A tyrosine in a loop is the most distinctive residue at this site on a Crp/Fnr family transcriptional regulator from Holdemanella. Around it lie hydrophobic strand residues and several charged side chains.

Target sequence, possibly a single domain: MNRKLFSKFLSENKELRDYIDAYYRKKLSEAIYRQQLMTMNGKNGAVCAFIYYLVGLFGREVKKGIFIDLQVTNDDIAGFCGVSTRNSVNRILRGLRQQGVITMVYHKILVLDVDYLKRYV

Starting binder, a 74-residue helical minibinder: MSIQEEARALVRLAMRAAENPENLEAALEVLEELLEEFLDIAASGEYSDEDDRVVKEILEAEDKVRAKIRRARQ

Co-folded model of the target and the binder:
Amino acid sequence: MNRKLFSKFLSENKELRDYIDAYYRKKLSEAIYRQQLMTMNGKNGAVCAFIYYLVGLFGREVKKGIFIDLQVTNDDIAGFCGVSTRNSVNRILRGLRQQGVITMVYHKILVLDVDYLKRYV
Amino acid sequence: MSIQEEARALVRLAMRAAENPENLEAALEVLEELLEEFLDIAASGEYSDEDDRVVKEILEAEDKVRAKIRRARQ
Repeated sequence: MNRKLFSKFLSENKELRDYIDAYYRKKLSEAIYRQQLMTMNGKNGAVCAFIYYLVGLFGREVKKGIFIDLQVTNDDIAGFCGVSTRNSVNRILRGLRQQGVITMVYHKILVLDVDYLKRYV
Repeated sequence: MSIQEEARALVRLAMRAAENPENLEAALEVLEELLEEFLDIAASGEYSDEDDRVVKEILEAEDKVRAKIRRARQ
């Protein structure tokens, strides 16, 4: 399915969006997928790849970039990426903010530089 | 009037408009445009705690209007 068309279906059908979100969240937390991300890119790369994946599912194009319309915590990111501590996630996110790749808006991520994240996918 | 006070006034106006099903799409468009203004501020690095509180109100209003649109389509 074309990703843009799929995202449009999700925005137009909450029940399907909720089902797909639960399915992908479960798959994203699978040990095999987490291990593959860590093997390829390390902790920094795994966090970037996860954020880019969220862009595809919950991303909303805005003037300054892509707003991920999903409340996500450092614990959620750590759990998905298999990162052992919240401190590692916090430090990685702070680095991305300082580099101008992302910013935080009420517990949600605004991606300013999607191309940076693509390097880890 | 500050940008935050203007935004909260627009949220109230959008929610009042959303009481009429004929205005639901227009109300959502107002809220989406308002959110974009605050996302621009956040991207510039001058984003305050007061701006963050306004964004919370905008996002909550968007959720309510979208829920109303979903019910109206049933």

All structures and binding effects here are computed predictions, and none is measured.

Binder helices 2 and 3 face the target's V62, F67, V105 and L110, with R60, K63, K64 and Y106 alongside. Each mutant is compared with the parent sequence, the best design so far. Edits always refer to the binder.

## Mutant 1

The edits are L to E at position 13, E to R at 33 and S to A at 44, all without lasting target contacts. Together they are predicted to help binding greatly, and this becomes the parent sequence.

The new residues make no lasting contacts either, while binder E36 loses target K63 and binder D40 loses target K64. The contacts do not explain the gain.

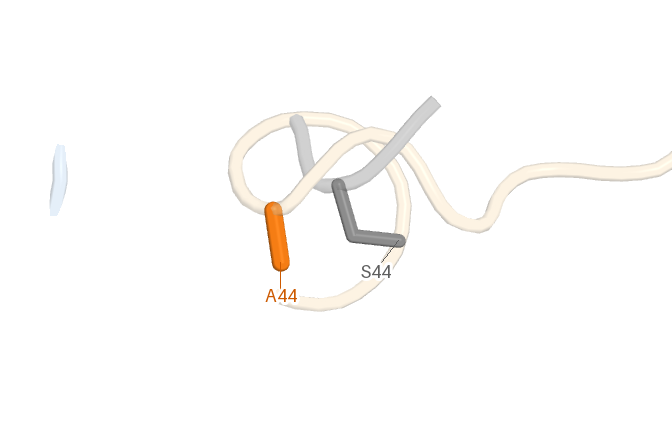
S to A at position 44, with no target residue close enough to draw; close-ups show old side chains in gray, new ones in orange and target residues in blue. Dashes in these pictures mark polar contacts in a single prediction; some don't hold up in repeat predictions, and the text doesn't count them.

## Mutant 2

Helix 3 takes D to E at position 52, V to D at 55 and K to R at 56. D52 hydrogen-bonds to the backbone of target Y106, D52 and K56 both rest against that tyrosine, and V55 meets target V105. The combination seems to hurt predicted binding badly.

No reliable complex emerges. Placing a carboxylate against valine is a plausible cause, though untested alone.

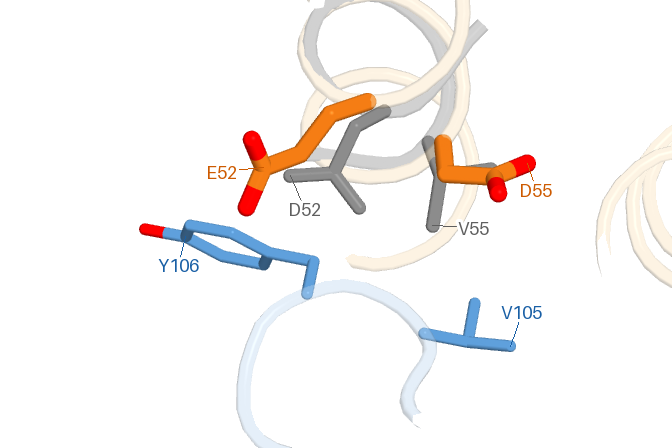
D to E at position 52 and V to D at 55, with target V105 and Y106.

## Mutant 3

E to V at position 36 removes a helix 2 glutamate that now forms a salt bridge with target R60. Swapped into the parent sequence, it leaves modelled binding essentially unaltered and is not kept.

The valine lies against target V62, so hydrophobic contact may offset the lost charge pair.

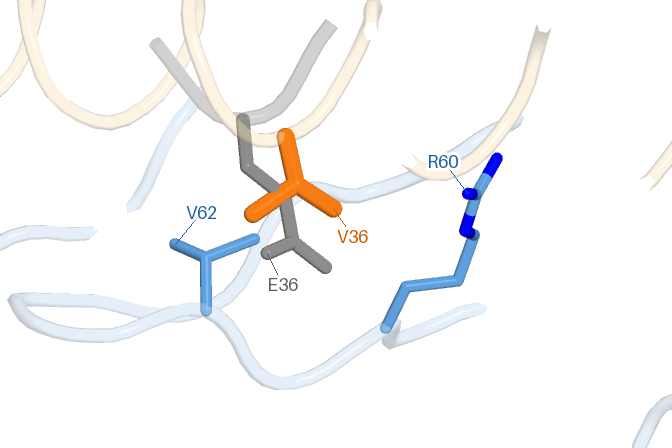
E to V at position 36, with target R60 and V62.

## Mutant 4

Here we have I to R at position 41, D to E at 52 and R to Q at 53. Only D52 engages the target, at Y106. Predicted engagement likely remains steady, and the parent sequence stays.

R41 and Q53 make no regular contact. E52 still leans on Y106 without the hydrogen bond, suggesting that this bond is dispensable here.

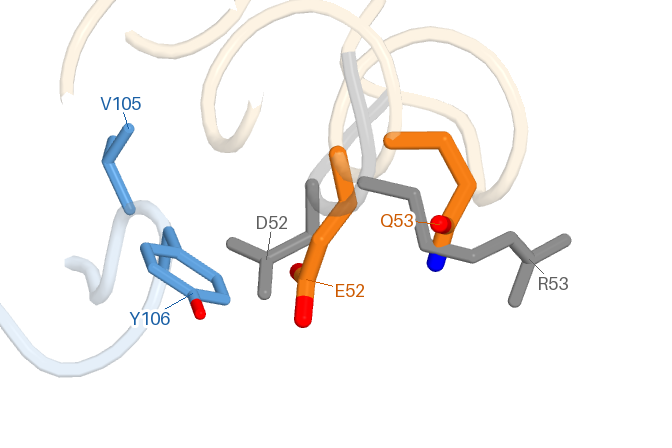
D to E at position 52 and R to Q at 53, with target V105 and Y106.

## Mutant 5

The edits are L to E at position 39, A to Q at 42 and E to A at 62. L39 covers target V62, F67 and V105, A42 grazes target T103, V105 and L110, and binder E62 sits near the like-charged target D69. Computed binding worsens sharply.

The binder finds no dependable placement. Burying charge in the hydrophobic patch probably outweighs any relief of repulsion, though Q42 could also crowd the interface.

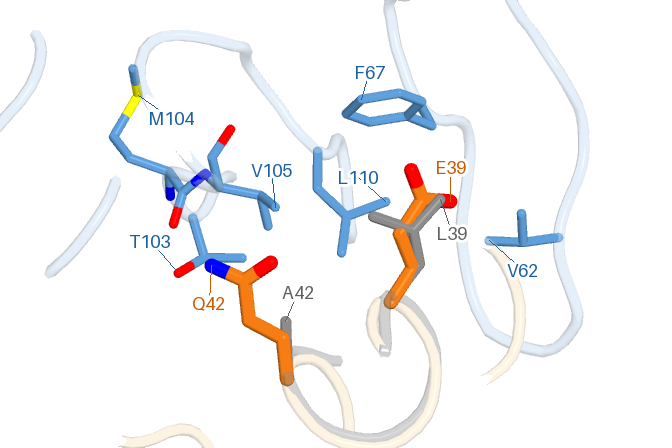
L to E at position 39 and A to Q at 42, overlaid on the parent's pose, with target V62, F67, V105 and L110.

## Mutant 6

Helix 2 takes E to N at position 32, L to A at 39 and D to N at 40. E32 touches target R60 and hydrogen-bonds to it through its own backbone, L39 covers the hydrophobic patch, and D40 meets target K63. The modelled complex seems more loosely bound, so the edits are dropped.

N32 keeps the contact but loses the bond, while N40 gains one to the K63 backbone. A39 reaches only target V62, and leaving F67 and V105 less covered may account for the loss.

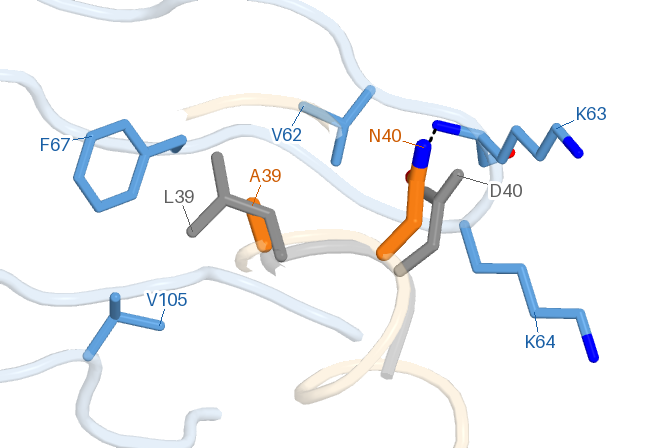
L to A at position 39 and D to N at 40, with target V62, K63, F67 and V105.

## Mutant 7

We combine E to L at position 32, Y to Q at 47 and D to E at 52. The old residues meet target R60, V105 and Y106 respectively, Y47 from the loop between helices 2 and 3. The edits hurt predicted binding greatly.

L32 only brushes R60, and E52 only skims target M104, V105 and Y106. Q47 hydrogen-bonds to the M104 backbone but gives up V105. Since E52 was tolerated in mutant 4, suspicion falls on the other edits.

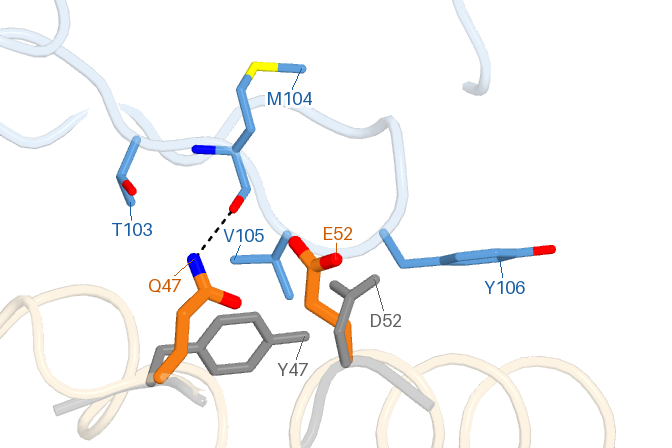
Y to Q at position 47 and D to E at 52, with target M104, V105 and Y106.

## Mutant 8

The sole edit is D to S at position 40, where the aspartate rests against target K63. It seems to help computed binding and enters the parent sequence.

S40 meets target K64. Binder E36 regains K63, including the backbone hydrogen bond, and binder L39 reaches target L110 again. The smaller side chain may let helix 2 settle more snugly.

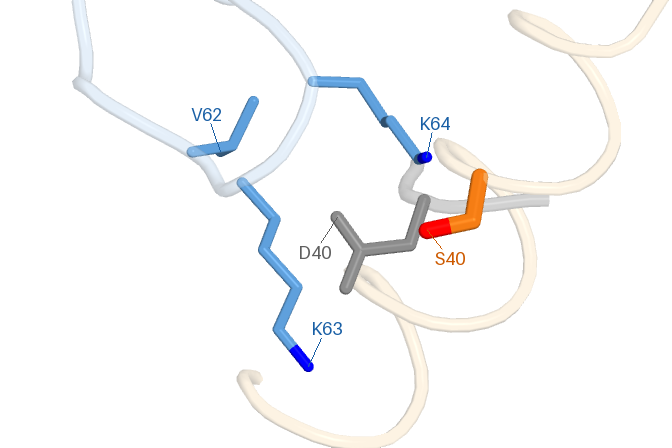
D to S at position 40, with target V62, K63 and K64.

## Mutant 9

The edits are Y to F at position 47, D to Q at 52 and V to I at 55. Y47 and V55 contact target V105, and D52 bonds to Y106. In the parent sequence, they severely impair predicted binding.

No trustworthy arrangement results. Each edit is chemically modest, so this region may demand a close fit, but the responsible edit is unknown.

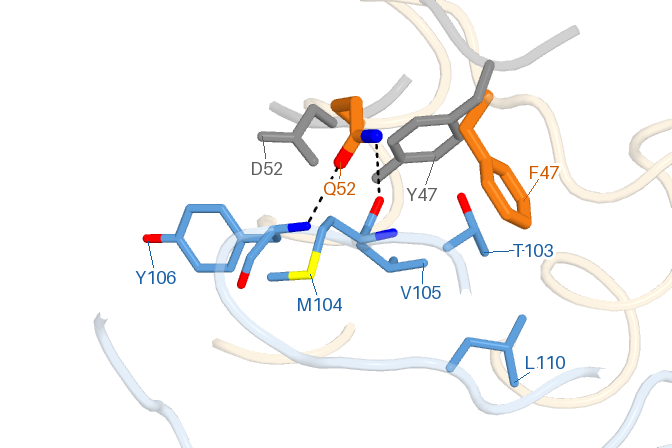
Y to F at position 47 and D to Q at 52, with target M104, V105 and Y106.

## Mutant 10

Next come L to Y at position 35, E to W at 36 and D to L at 52. L35 touches target F67, E36 holds target V62 and K63, and D52 meets Y106. Modelled engagement likely fades drastically.

The complex is too uncertain to read. The large rings may crowd helix 2 off the surface, and leucine cannot make aspartate's hydrogen bond.

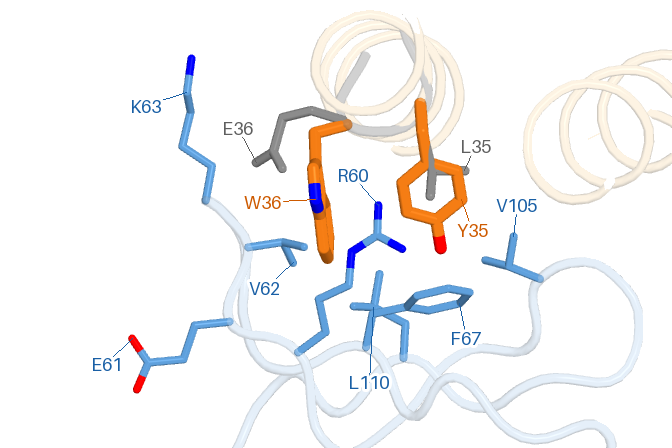
L to Y at position 35 and E to W at 36, overlaid on the parent's pose, with target V62, K63 and F67.

## Mutant 11

K to L at position 56 replaces a lysine lying against target Y106. Predicted binding worsens, and lysine stays.

The leucine still touches Y106, but binder L59 loses target F67. A branched side chain may seat helix 3 less well than a long, flexible one.

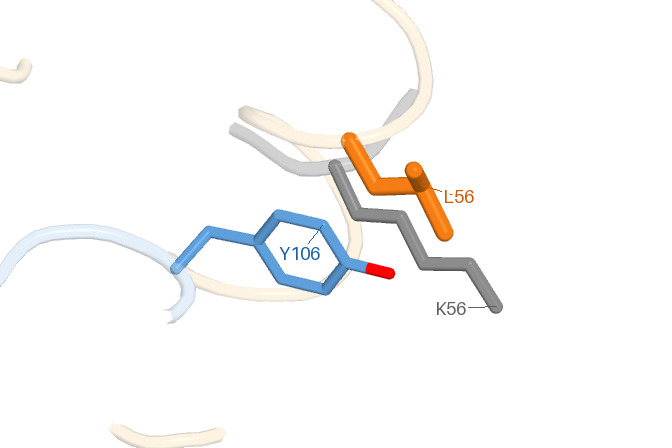
K to L at position 56, with target Y106.

## Mutant 12

R to F at position 70 alters a helix 3 residue with no persistent target contact. The computed complex seems just as tightly bound, and the edit is set aside.

The phenylalanine also finds no partner, which probably explains the indifference.

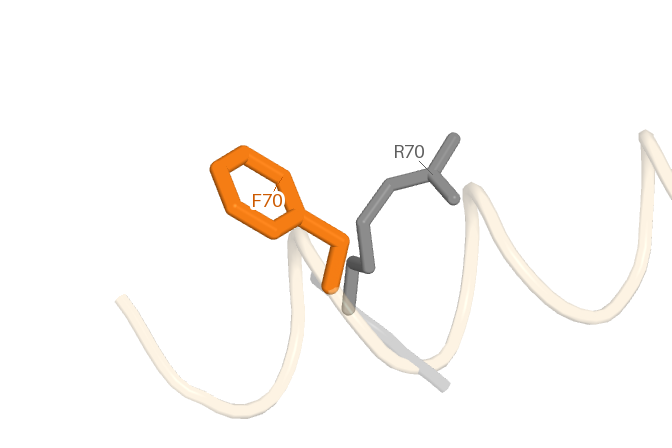
R to F at position 70, with no target residue close enough to draw.

## Mutant 13

The edits are E to R at position 36, D to W at 52 and V to A at 55. The old residues contact target V62 and K63, Y106, and V105 respectively. The set greatly hurts predicted binding.

No credible binding mode appears. Arginine may be repelled by target K63 and K64, and tryptophan may not fit beside Y106.

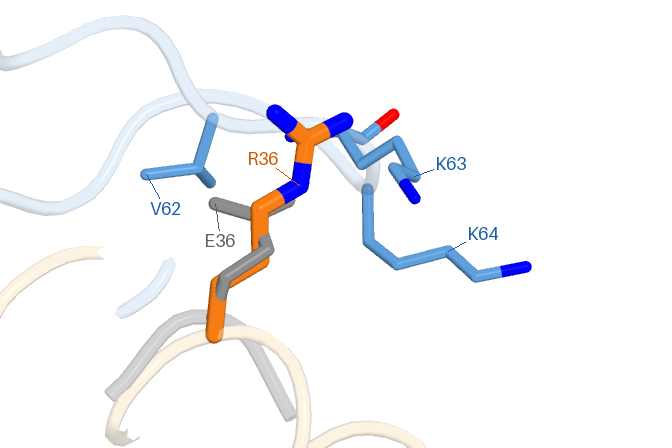
E to R at position 36, overlaid on the parent's pose, with target V62, K63 and K64.

## Mutant 14

A to E at position 9 changes a helix 1 residue outside the interface. It seems not to matter for modelled binding and is not retained.

The glutamate likewise stays clear of the target.

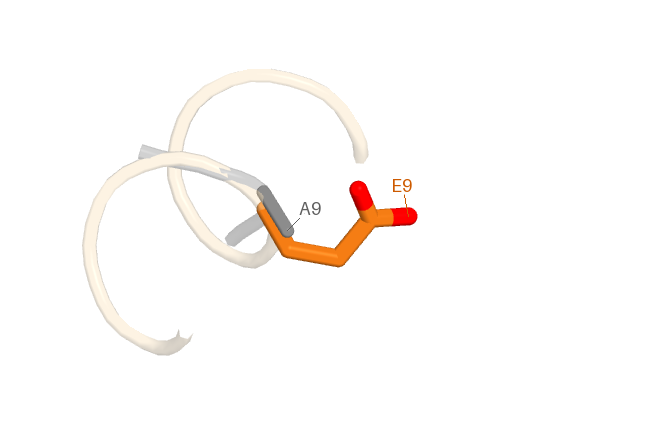
A to E at position 9, with no target residue close enough to draw.

## Mutant 15

Helix 3 takes V to A at position 55, E to M at 57 and R to F at 70. Only V55 touches the target, at V105. Together they boost predicted binding, and all enter the parent sequence.

A55 now just grazes V105, while M57 and F70 make no lasting contact. F70 alone was neutral, which points toward the other edits. Alanine and methionine both favor helices, but the contacts offer no explanation.

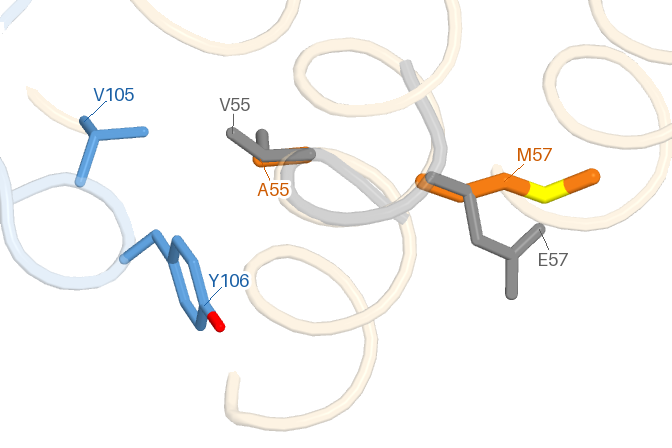
V to A at position 55 and E to M at 57, with target V105 and Y106.

## Mutant 16

E to D at position 25 shortens a helix 2 side chain that is off the interface. Computed engagement likely remains steady, and the parent sequence stands.

D25 makes no contact either. Binder D63 comes near the like-charged target D69, apparently at little cost.

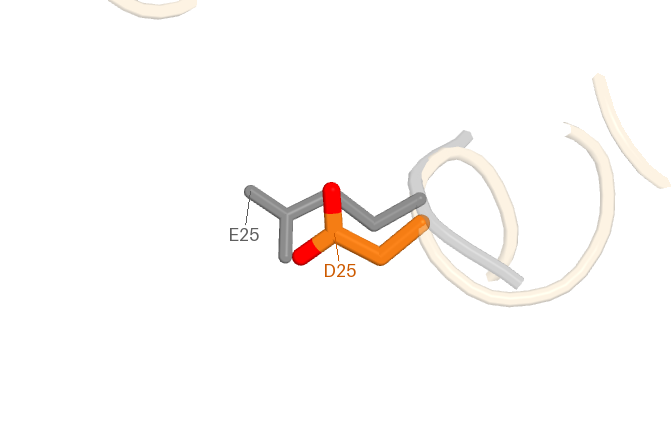
E to D at position 25, with no target residue close enough to draw.

## Mutant 17

The edits are S to T at position 2, A to G at 7 and Q to N at 74, all near the chain ends and without stable target contacts. Predicted binding holds, and none is adopted.

The replacements also stay off the target, consistent with the lack of effect.

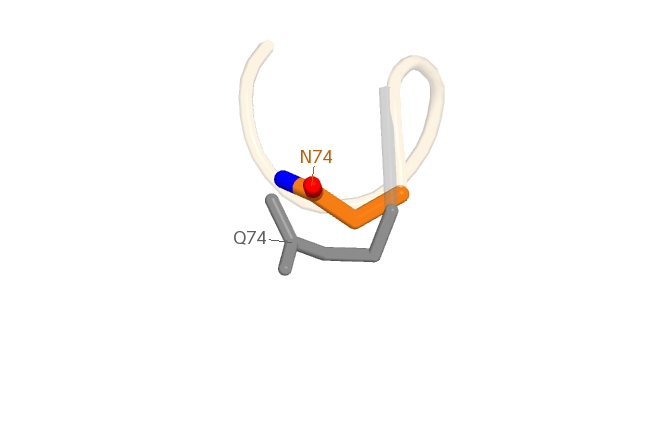
Q to N at position 74, with no target residue close enough to draw.

## Mutant 18

Y to D at position 47 replaces the loop tyrosine resting on target V105. The modelled complex seems far more loosely bound, and tyrosine stays.

No convincing placement remains. This isolated edit suggests that a short, charged side chain cannot substitute for the ring against valine.

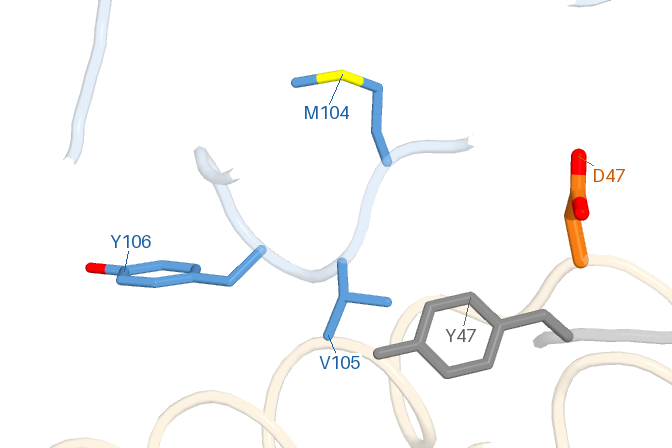
Y to D at position 47, overlaid on the parent's pose, with target M104, V105 and Y106.

## What this target wants

The best design is mutant 15, which also carries the edits of mutants 1 and 8. Its predicted interface is confident, and it is expected to bind far better than the start.

Final binder: MSIQEEARALVREAMRAAENPENLEAALEVLERLLEEFLSIAAAGEYSDEDDRVAKMILEAEDKVRAKIFRARQ

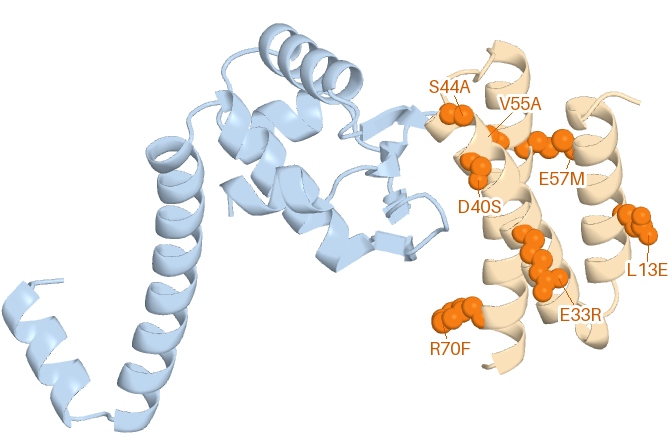
The final complex, with the target pale blue, the binder pale orange and side chains that differ from the start as orange spheres.

The predictions favor hydrophobic cover for target V62, F67, V105 and L110, supplied by binder L39 with help from L35 and L59. They favor tyrosine at binder position 47 against V105, and aspartate at 52 and lysine at 56 against target Y106, although glutamate can serve at 52.

Along the target's K63 and K64, they favor a small serine at 40, with E36 bonding to the K63 backbone. Alanine is accommodated at 55. Binder E62 and R66 pair with target R60 and D69 respectively, though each also sits near a like charge.

The predictions disfavor aspartate at 47 and leucine at 56. On the weaker evidence of combined edits, they also argue against acids at 39 or 55, shrinking L39, and bulky rings at 35, 36 or 52.